# Interface changes in a minibinder against Superoxide dismutase [Mn] 1

Target, Superoxide dismutase [Mn] 1: MAFELPKLPYAFDALEPHFDKETMEIHHDRHHNTYVTKLNAAVEGTDLESKSIEEIVANLDSVPANIQTAVRNNGGGHLNHSLFWELLSPNSEEKGTVVEKIKEQWGSLEEFKKEFADKAAARFGSGWAWLVVNNGQLEIVTTPNQDNPLTEGKTPILGLDVWEHAYYLKYQNKRPDYIGAFWNVVNWEKVDELYNATK

Starting minibinder: ELEEKIKEFVEEIKKAIEEYAKSKDVELLVPDVVIDEEDGKLIIRFESTFKDKNGEEYKRVYVFIINGDEYEFEFIYR

Here is the predicted structure of the unmutated complex.
Amino acid sequence: MAFELPKLPYAFDALEPHFDKETMEIHHDRHHNTYVTKLNAAVEGTDLESKSIEEIVANLDSVPANIQTAVRNNGGGHLNHSLFWELLSPNSEEKGTVVEKIKEQWGSLEEFKKEFADKAAARFGSGWAWLVVNNGQLEIVTTPNQDNPLTEGKTPILGLDVWEHAYYLKYQNKRPDYIGAFWNVVNWEKVDELYNATK
Amino acid sequence: ELEEKIKEFVEEIKKAIEEYAKSKDVELLVPDVVIDEEDGKLIIRFESTFKDKNGEEYKRVYVFIINGDEYEFEFIYR
């Protein structure tokens, strides 16, 4: 087994009332687990088994054509969710050099959150909204399905899953309410760690 | 223009999936909408998971293929 489902770093109910327990259980134990299972099946017997998921997703053009779609979708799914769990915390505190960089680039954290929320809400279909580092500057981007910004050389440091499975049990068609709740559970310490690693 | 018509179509199908859940008295757990492009065709998959009154889960996958201004419907029941 080349890839494994990472352990959730907190209890399934730790992010209540913002991300409900049942969603966290299903999202981690079933959706993410399925991506891992399908990724392992796709790469079985290949030299991809020895590579990190970050290296694979950053170099999708190098993946054999016959498994490229499966690796893109399931490898992206595994990478995205592995990062996502680390980017959430029951103890969200807005501090760090990354927060100061956000304020520098957007004028305030509030203006950043507004632009991020607008783009996350506007993502047509299933996908993700990201804060990335690109050439030392922060950008907000979105990706379809399980695509990850690493494929285009951008380093994600914050991500929000806007697939309906991420929020529908609690929020139904109210994606903006889900996005608003997200700010209560962001692990800014991890975002800052990832930001500083790009320097 | 075409993108706006596709958005309206997607919302109509999402509403129809919600209505299906009501008509069957089942809970809609996951109404994911996966949009891909293959060989110049737009492929829209509605990957929906439901839970019935007995707590049993089942999935229905609705696939729409749009080729230019025409479309075809493929229903995949799981």

All structures and outcomes here were predicted by computation, and none was measured in an experiment.

## Trial 1: K14R and D32A

The starting design served as the first parent sequence. Lys14, in its first helix, formed a salt bridge with target Glu164. Asp32, in its first strand, lay against target Trp163 and His165 and hydrogen-bonded to His165 and the Glu164 and His165 backbone, despite Glu164's nearby negative charge.

Set against the parent sequence, the K14R/D32A variant was predicted to bind far more weakly. No reliable bound arrangement emerged. Arginine keeps the positive charge, whereas alanine cannot make aspartate's side-chain hydrogen bonds, so D32A was the likelier cause, though it was not isolated.

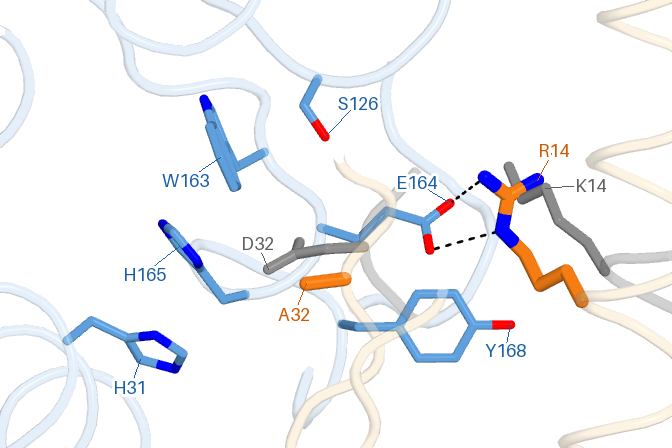
D32A and K14R, with old side chains in gray, new ones in orange, and target His31, Ser126, Trp163, Glu164, His165 and Tyr168 in blue. Each close-up shows one of several predicted models, with close polar atoms joined by dashes; a bond that most other predictions lack is treated as absent in the text.

## Trial 2: L29Y, V34K and I35A

Along the binder's first strand, Leu29 touched target Leu169, Val34 touched target Trp163, and Ile35 rested on target Phe124 while its backbone hydrogen-bonded to target Asn145.

Carrying L29Y, V34K and I35A, the design was expected to be a much weaker binder than the parent sequence. It could not be placed on the target with confidence. Shrinking one hydrophobic side chain and charging its neighbor plausibly spoiled the packing against the target's aromatic rings, and the bulkier tyrosine may have contributed.

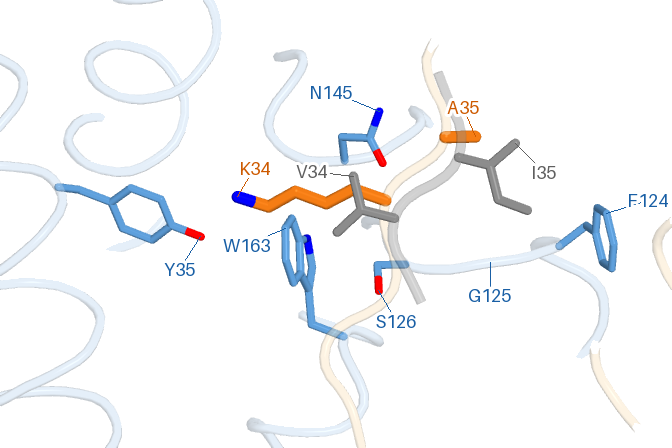
I35A and V34K, overlaid on the parent sequence's pose, with target Tyr35, Phe124, Gly125, Ser126, Asn145 and Trp163.

## Trial 3: E18D and L28K

Both binder positions met target Tyr168: Glu18 through a hydrogen bond from the first helix, and Leu28 through packing from the first strand.

In the computational screen, E18D with L28K was predicted to weaken binding sharply. The binding mode became uncertain. The shorter aspartate may have fallen short of the tyrosine, and lysine may have made a poor substitute for leucine's nonpolar surface.

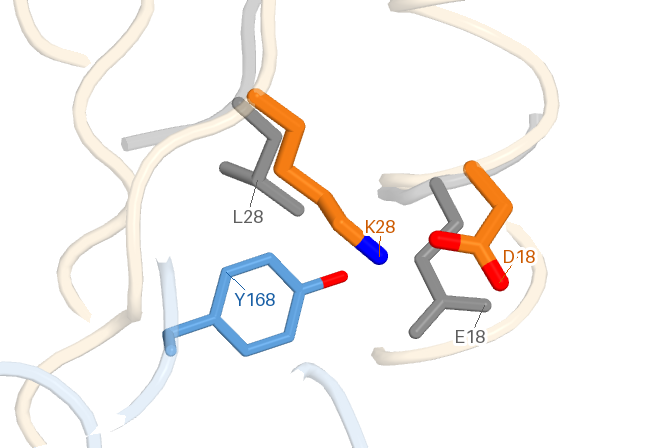
L28K and E18D, superimposed on the parent sequence's pose, beside target Tyr168.

## Trial 4: T49L and K59E

Neither Thr49, in the binder's second strand, nor Lys59, in its third, had a consistent partner on the target.

With T49L and K59E, the modelled interaction was reinforced, and this variant became the parent sequence. Leu49 now leaned on target Arg30, which Glu59 just grazed. Leucine probably covered the hydrocarbon part of the arginine, while the charge reversal made the surroundings friendlier to its positive tip.

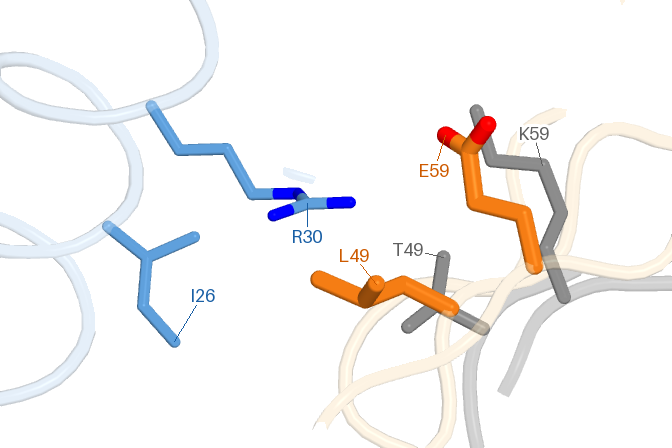
T49L and K59E with target Ile26 and Arg30.

## Trial 5: D32K and L49A

Binder Asp32 sat against target Trp163 and His165, hydrogen-bonding to the histidine and its backbone. Binder Leu49 lay on target Arg30.

Predicted affinity following D32K and L49A turned out far lower, and both changes were dropped. The complex was too uncertain to assign contacts. Lysine is longer than aspartate and its charged tip cannot accept hydrogen bonds, so it probably suited the site badly, while alanine may have lost the arginine contact.

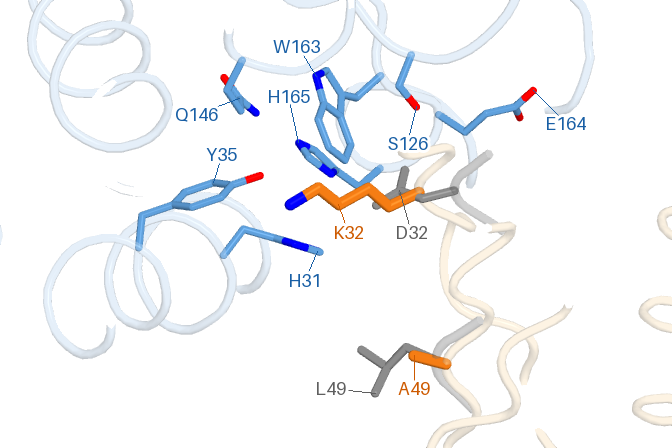
D32K and L49A, overlaid on the parent sequence's pose, with target His31, Tyr35, Ser126, Gln146, Trp163, Glu164 and His165.

## Trial 6: K51N

Lys51, in the binder's second strand, formed a salt bridge with target Glu22.

The K51N variant and the parent sequence were predicted to bind about equally, so the lysine stayed. Asn51 made no lasting contact with the target. The bridge apparently added little, as often happens when a charge pair competes with water.

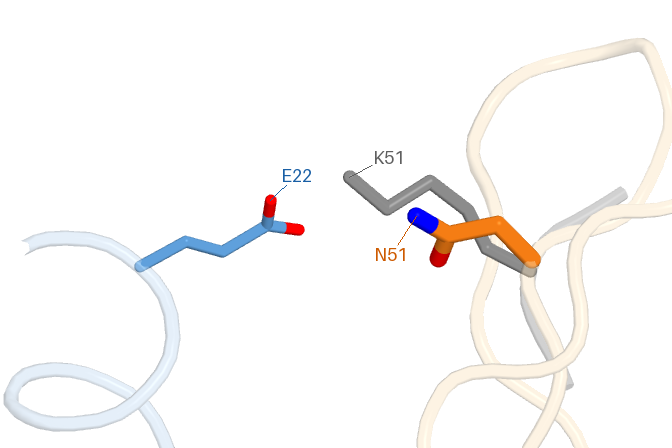
K51N beside target Glu22.

## Trial 7: D32H

This change altered only binder Asp32, with its packing on target Trp163 and His165 and its hydrogen bonds to the latter.

Carrying D32H, the design was computed to be a far weaker binder than the parent sequence. No dependable bound structure remained, so one substitution here was enough to unsettle the modelled complex. The site seemed to need a compact, negatively charged hydrogen-bond acceptor, which a histidine ring could not mimic.

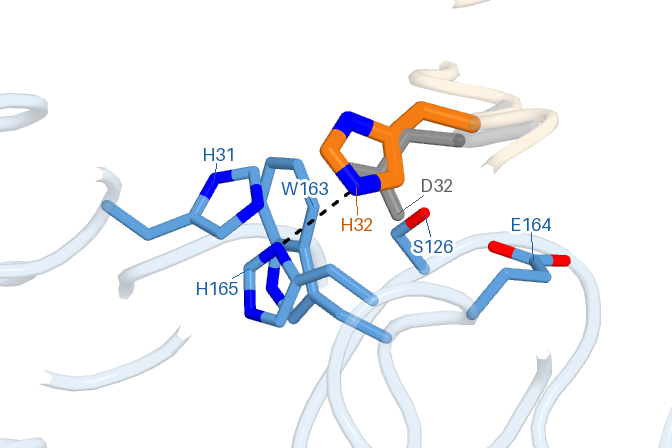
D32H among target His31, Ser126, Trp163, Glu164 and His165.

## Trial 8: I35W

Binder Ile35 met target Phe124 with its side chain and target Asn145 with its backbone.

In the screen, I35W was predicted to weaken binding greatly. Yet Trp35 retained both interactions, so the contacts did not explain the loss. Perhaps the β-branched isoleucine supported the strand and fitted the phenylalanine better than a broad indole could.

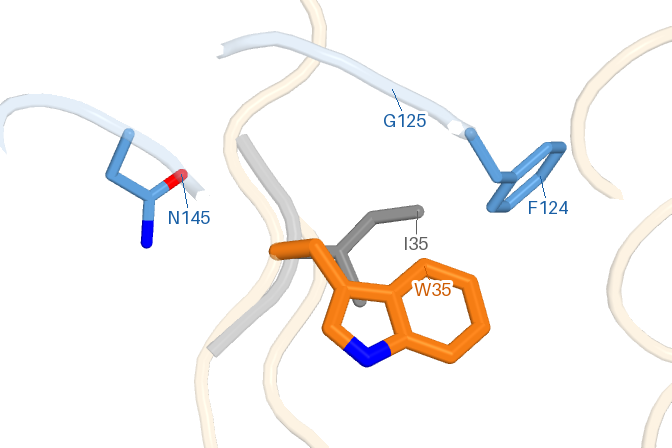
I35W with target Phe124, Gly125 and Asn145.

## Trial 9: D36N

In the parent sequence, Asp36 of the first strand only brushed target Asn145.

After D36N, the computed interaction was essentially undisturbed, and the change was not kept. Asn36 did hydrogen-bond to target Asn145, but that bond may simply have replaced an equally good one to water.

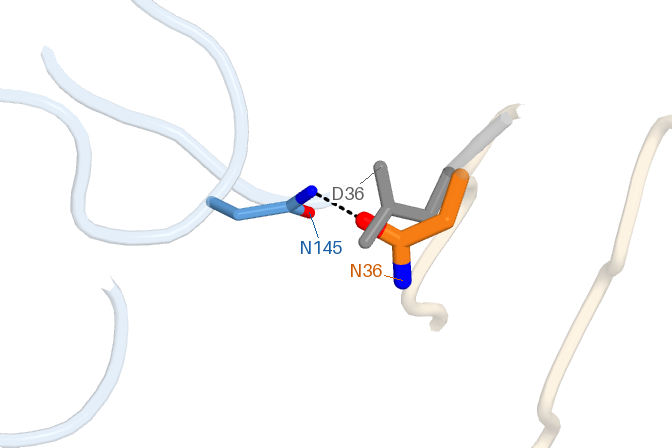
D36N next to target Asn145.

## Trial 10: K7Y, L29H and D32Y

Lys7, in the binder's first helix, lay against target Phe124. Binder Leu29 skimmed target Glu22, Ile26, Tyr168 and Leu169, while binder Asp32 held its place at target Trp163 and His165.

Modelled affinity following K7Y, L29H and D32Y came out much lower. The binder had no well-defined position on the target. Given trial 7, putting a large ring in place of Asp32 could have been enough, so little could be concluded about the other two changes.

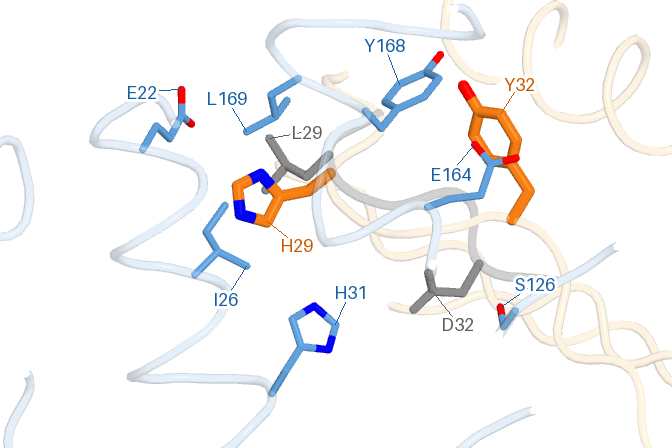
D32Y and L29H, superimposed on the parent sequence's pose, with target Glu22, Ile26, His31, Ser126, Glu164, Tyr168 and Leu169.

## Trial 11: E47P, L49T and N67D

Binder Leu49 rested on target Arg30. Glu47 and Asn67, in the binder's second and third strands, had no regular target contacts.

Compared with the parent sequence, the E47P/L49T/N67D variant was predicted to bind far less tightly. None of the new residues engaged the target, and binder Val30 also lost its packing against target His31. Losing the leucine may have hurt, and proline, which lacks a backbone NH, could have distorted the sheet.

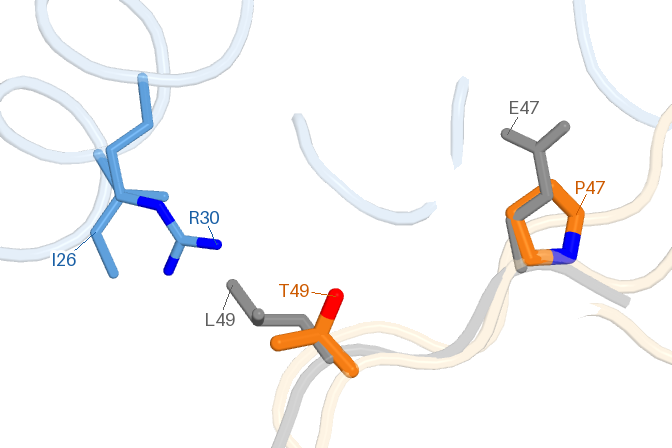
L49T and E47P with target Ile26 and Arg30.

## Trial 12: N54T and E59K

Asn54 sat in a binder loop without a steady target partner, and binder Glu59 lightly touched target Arg30.

Carrying N54T and E59K, the design was expected to be a weaker binder than the parent sequence. Neither new residue held a target contact, and binder Leu49 came off target Arg30, although binder Asp36 gained a hydrogen bond to target Asn145. The restored positive charge may have pushed the arginine away from the leucine, but an effect of N54T could not be excluded.

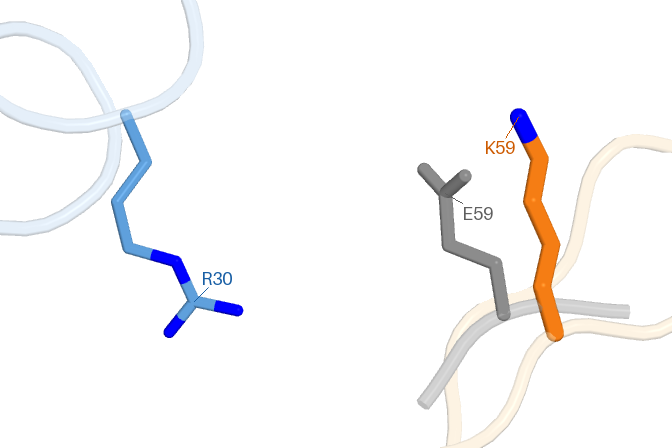
E59K with target Arg30.

## Trial 13: A16L, K51R and E57L

Ala16, in the binder's first helix, made no persistent target contact. Binder Lys51 formed a salt bridge with target Glu22, and Glu57, in the binder's third strand, formed one with target Arg30.

In the screen, A16L, K51R and E57L together were predicted to strengthen binding, and all three entered the parent sequence. Arg51 kept the bridge, Leu57 packed against target Arg30, and Leu16 stayed out of the interface. Nonpolar packing on that arginine, a better charge pair or a steadier helix could each have helped.

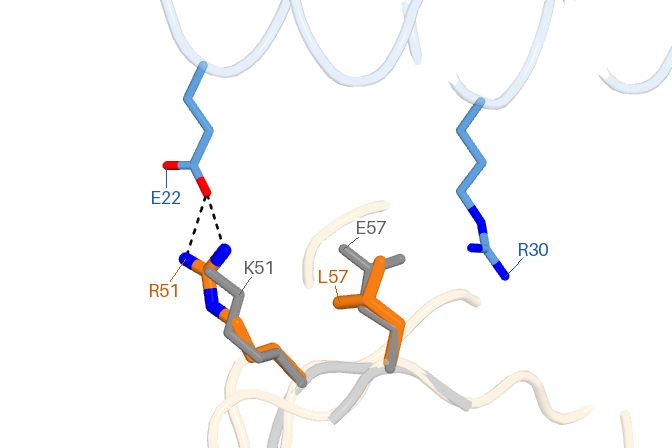
E57L and K51R with target Glu22 and Arg30.

## Trial 14: D36S

Binder Asp36 again had only marginal contact with target Asn145.

With D36S, the predicted interaction was largely undisturbed, and the aspartate stayed. Ser36 touched the asparagine just as faintly. Together with trial 9, this suggested that small polar side chains were interchangeable here.

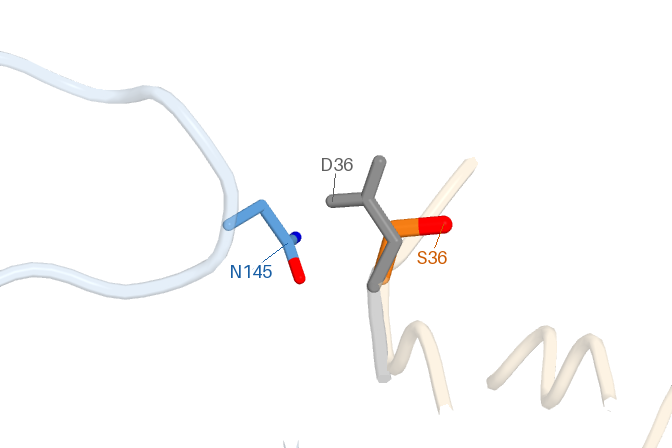
D36S next to target Asn145.

## Trial 15: P31T and L57E

Pro31, in the binder's first strand, nestled against target Glu164 and Tyr168, and binder Leu57 against target Arg30.

Computed affinity following P31T and L57E turned out about unchanged, so the parent sequence stood. Glu57 regained its salt bridge with target Arg30, while Thr31 only grazed target Glu164. Binder Lys14 and Leu28 lost their respective contacts with target Glu164 and Tyr168, but binder Val30 gained packing on both. Gains and losses may have cancelled.

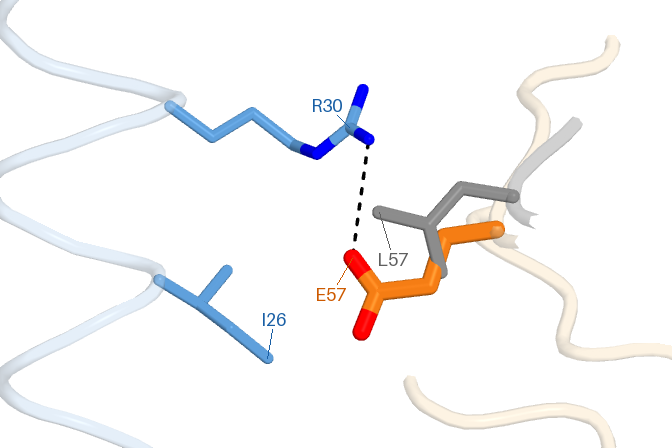
L57E with target Ile26 and Arg30.

## Trial 16: I35H and R51K

Binder Ile35 still lay on target Phe124 with its backbone bonded to target Asn145, and binder Arg51 paired with target Glu22.

Against the parent sequence, the I35H/R51K variant was predicted to bind more weakly. All those interactions survived, leaving no obvious cause among the contacts. Since position 51 had tolerated asparagine and position 35 had fared badly with tryptophan, the polar histidine ring was the stronger suspect.

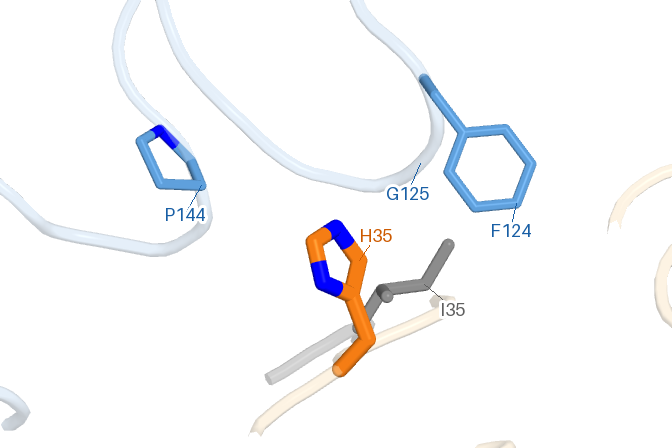
I35H with target Phe124, Gly125 and Pro144.

## Trial 17: V30S

Val30, in the binder's first strand, touched target His31 and His165.

Carrying V30S, the design was predicted to be a stronger binder than the parent sequence, and the change was kept. Ser30 retained only the His165 contact, while binder Val33 gained packing against target Gly125. A smaller, polar side chain may have suited the histidines and let the strand settle more closely.

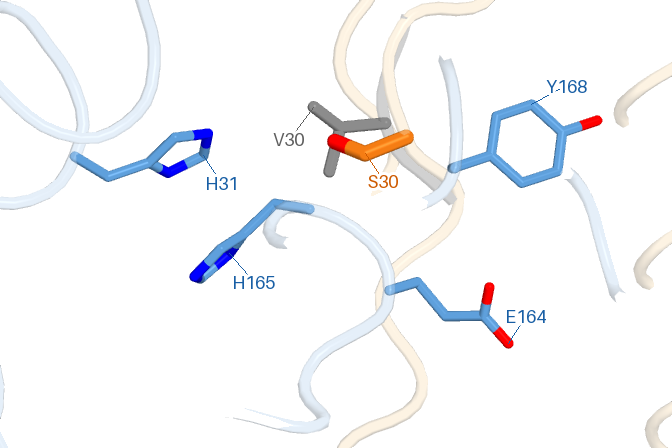
V30S among target His31, Glu164, His165 and Tyr168.

## The resulting design

The best design overall came from trial 17 and carried A16L, V30S, T49L, K51R, E57L and K59E. Its interface was modelled with confidence, and its predicted binding was far better than that of the starting design.

Final sequence: ELEEKIKEFVEEIKKLIEEYAKSKDVELLSPDVVIDEEDGKLIIRFESLFRDKNGELYERVYVFIINGDEYEFEFIYR

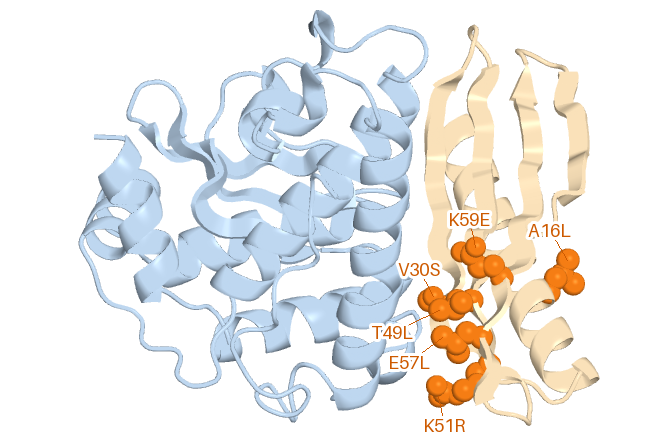
The whole final complex, with the target in pale blue, the binder in pale orange and side chains that differ from the start as orange spheres.

## What this target wants from a binder

The predictions favored an interface built on the binder's first strand, with aspartate at position 32 against target Trp163 and His165, and isoleucine at 35 against target Phe124. Between them, binder Val33 made a backbone hydrogen bond with target Ser126, and binder Val34 covered target Trp163. At binder position 30, the small, polar serine did better than valine.

Around that core, binder Ile6, Lys7 and Val10 gathered on target Phe124, binder Lys14 paired with target Glu164, and binder Glu18, Leu28 and Pro31 met target Tyr168, though none was tested alone. Near target Arg30, the favored binder combination was leucine at 49 and glutamate at 59, with either leucine or glutamate apparently acceptable at 57. Binder positions 36 and 51 tolerated the polar replacements tried singly.

The predictions argued most clearly against replacing binder Asp32 or putting an aromatic ring at 35. Less certainly, because those changes came in groups, they disfavored proline in the binder's second strand, lysine at its position 59, and disturbing its Glu18 and Leu28 together.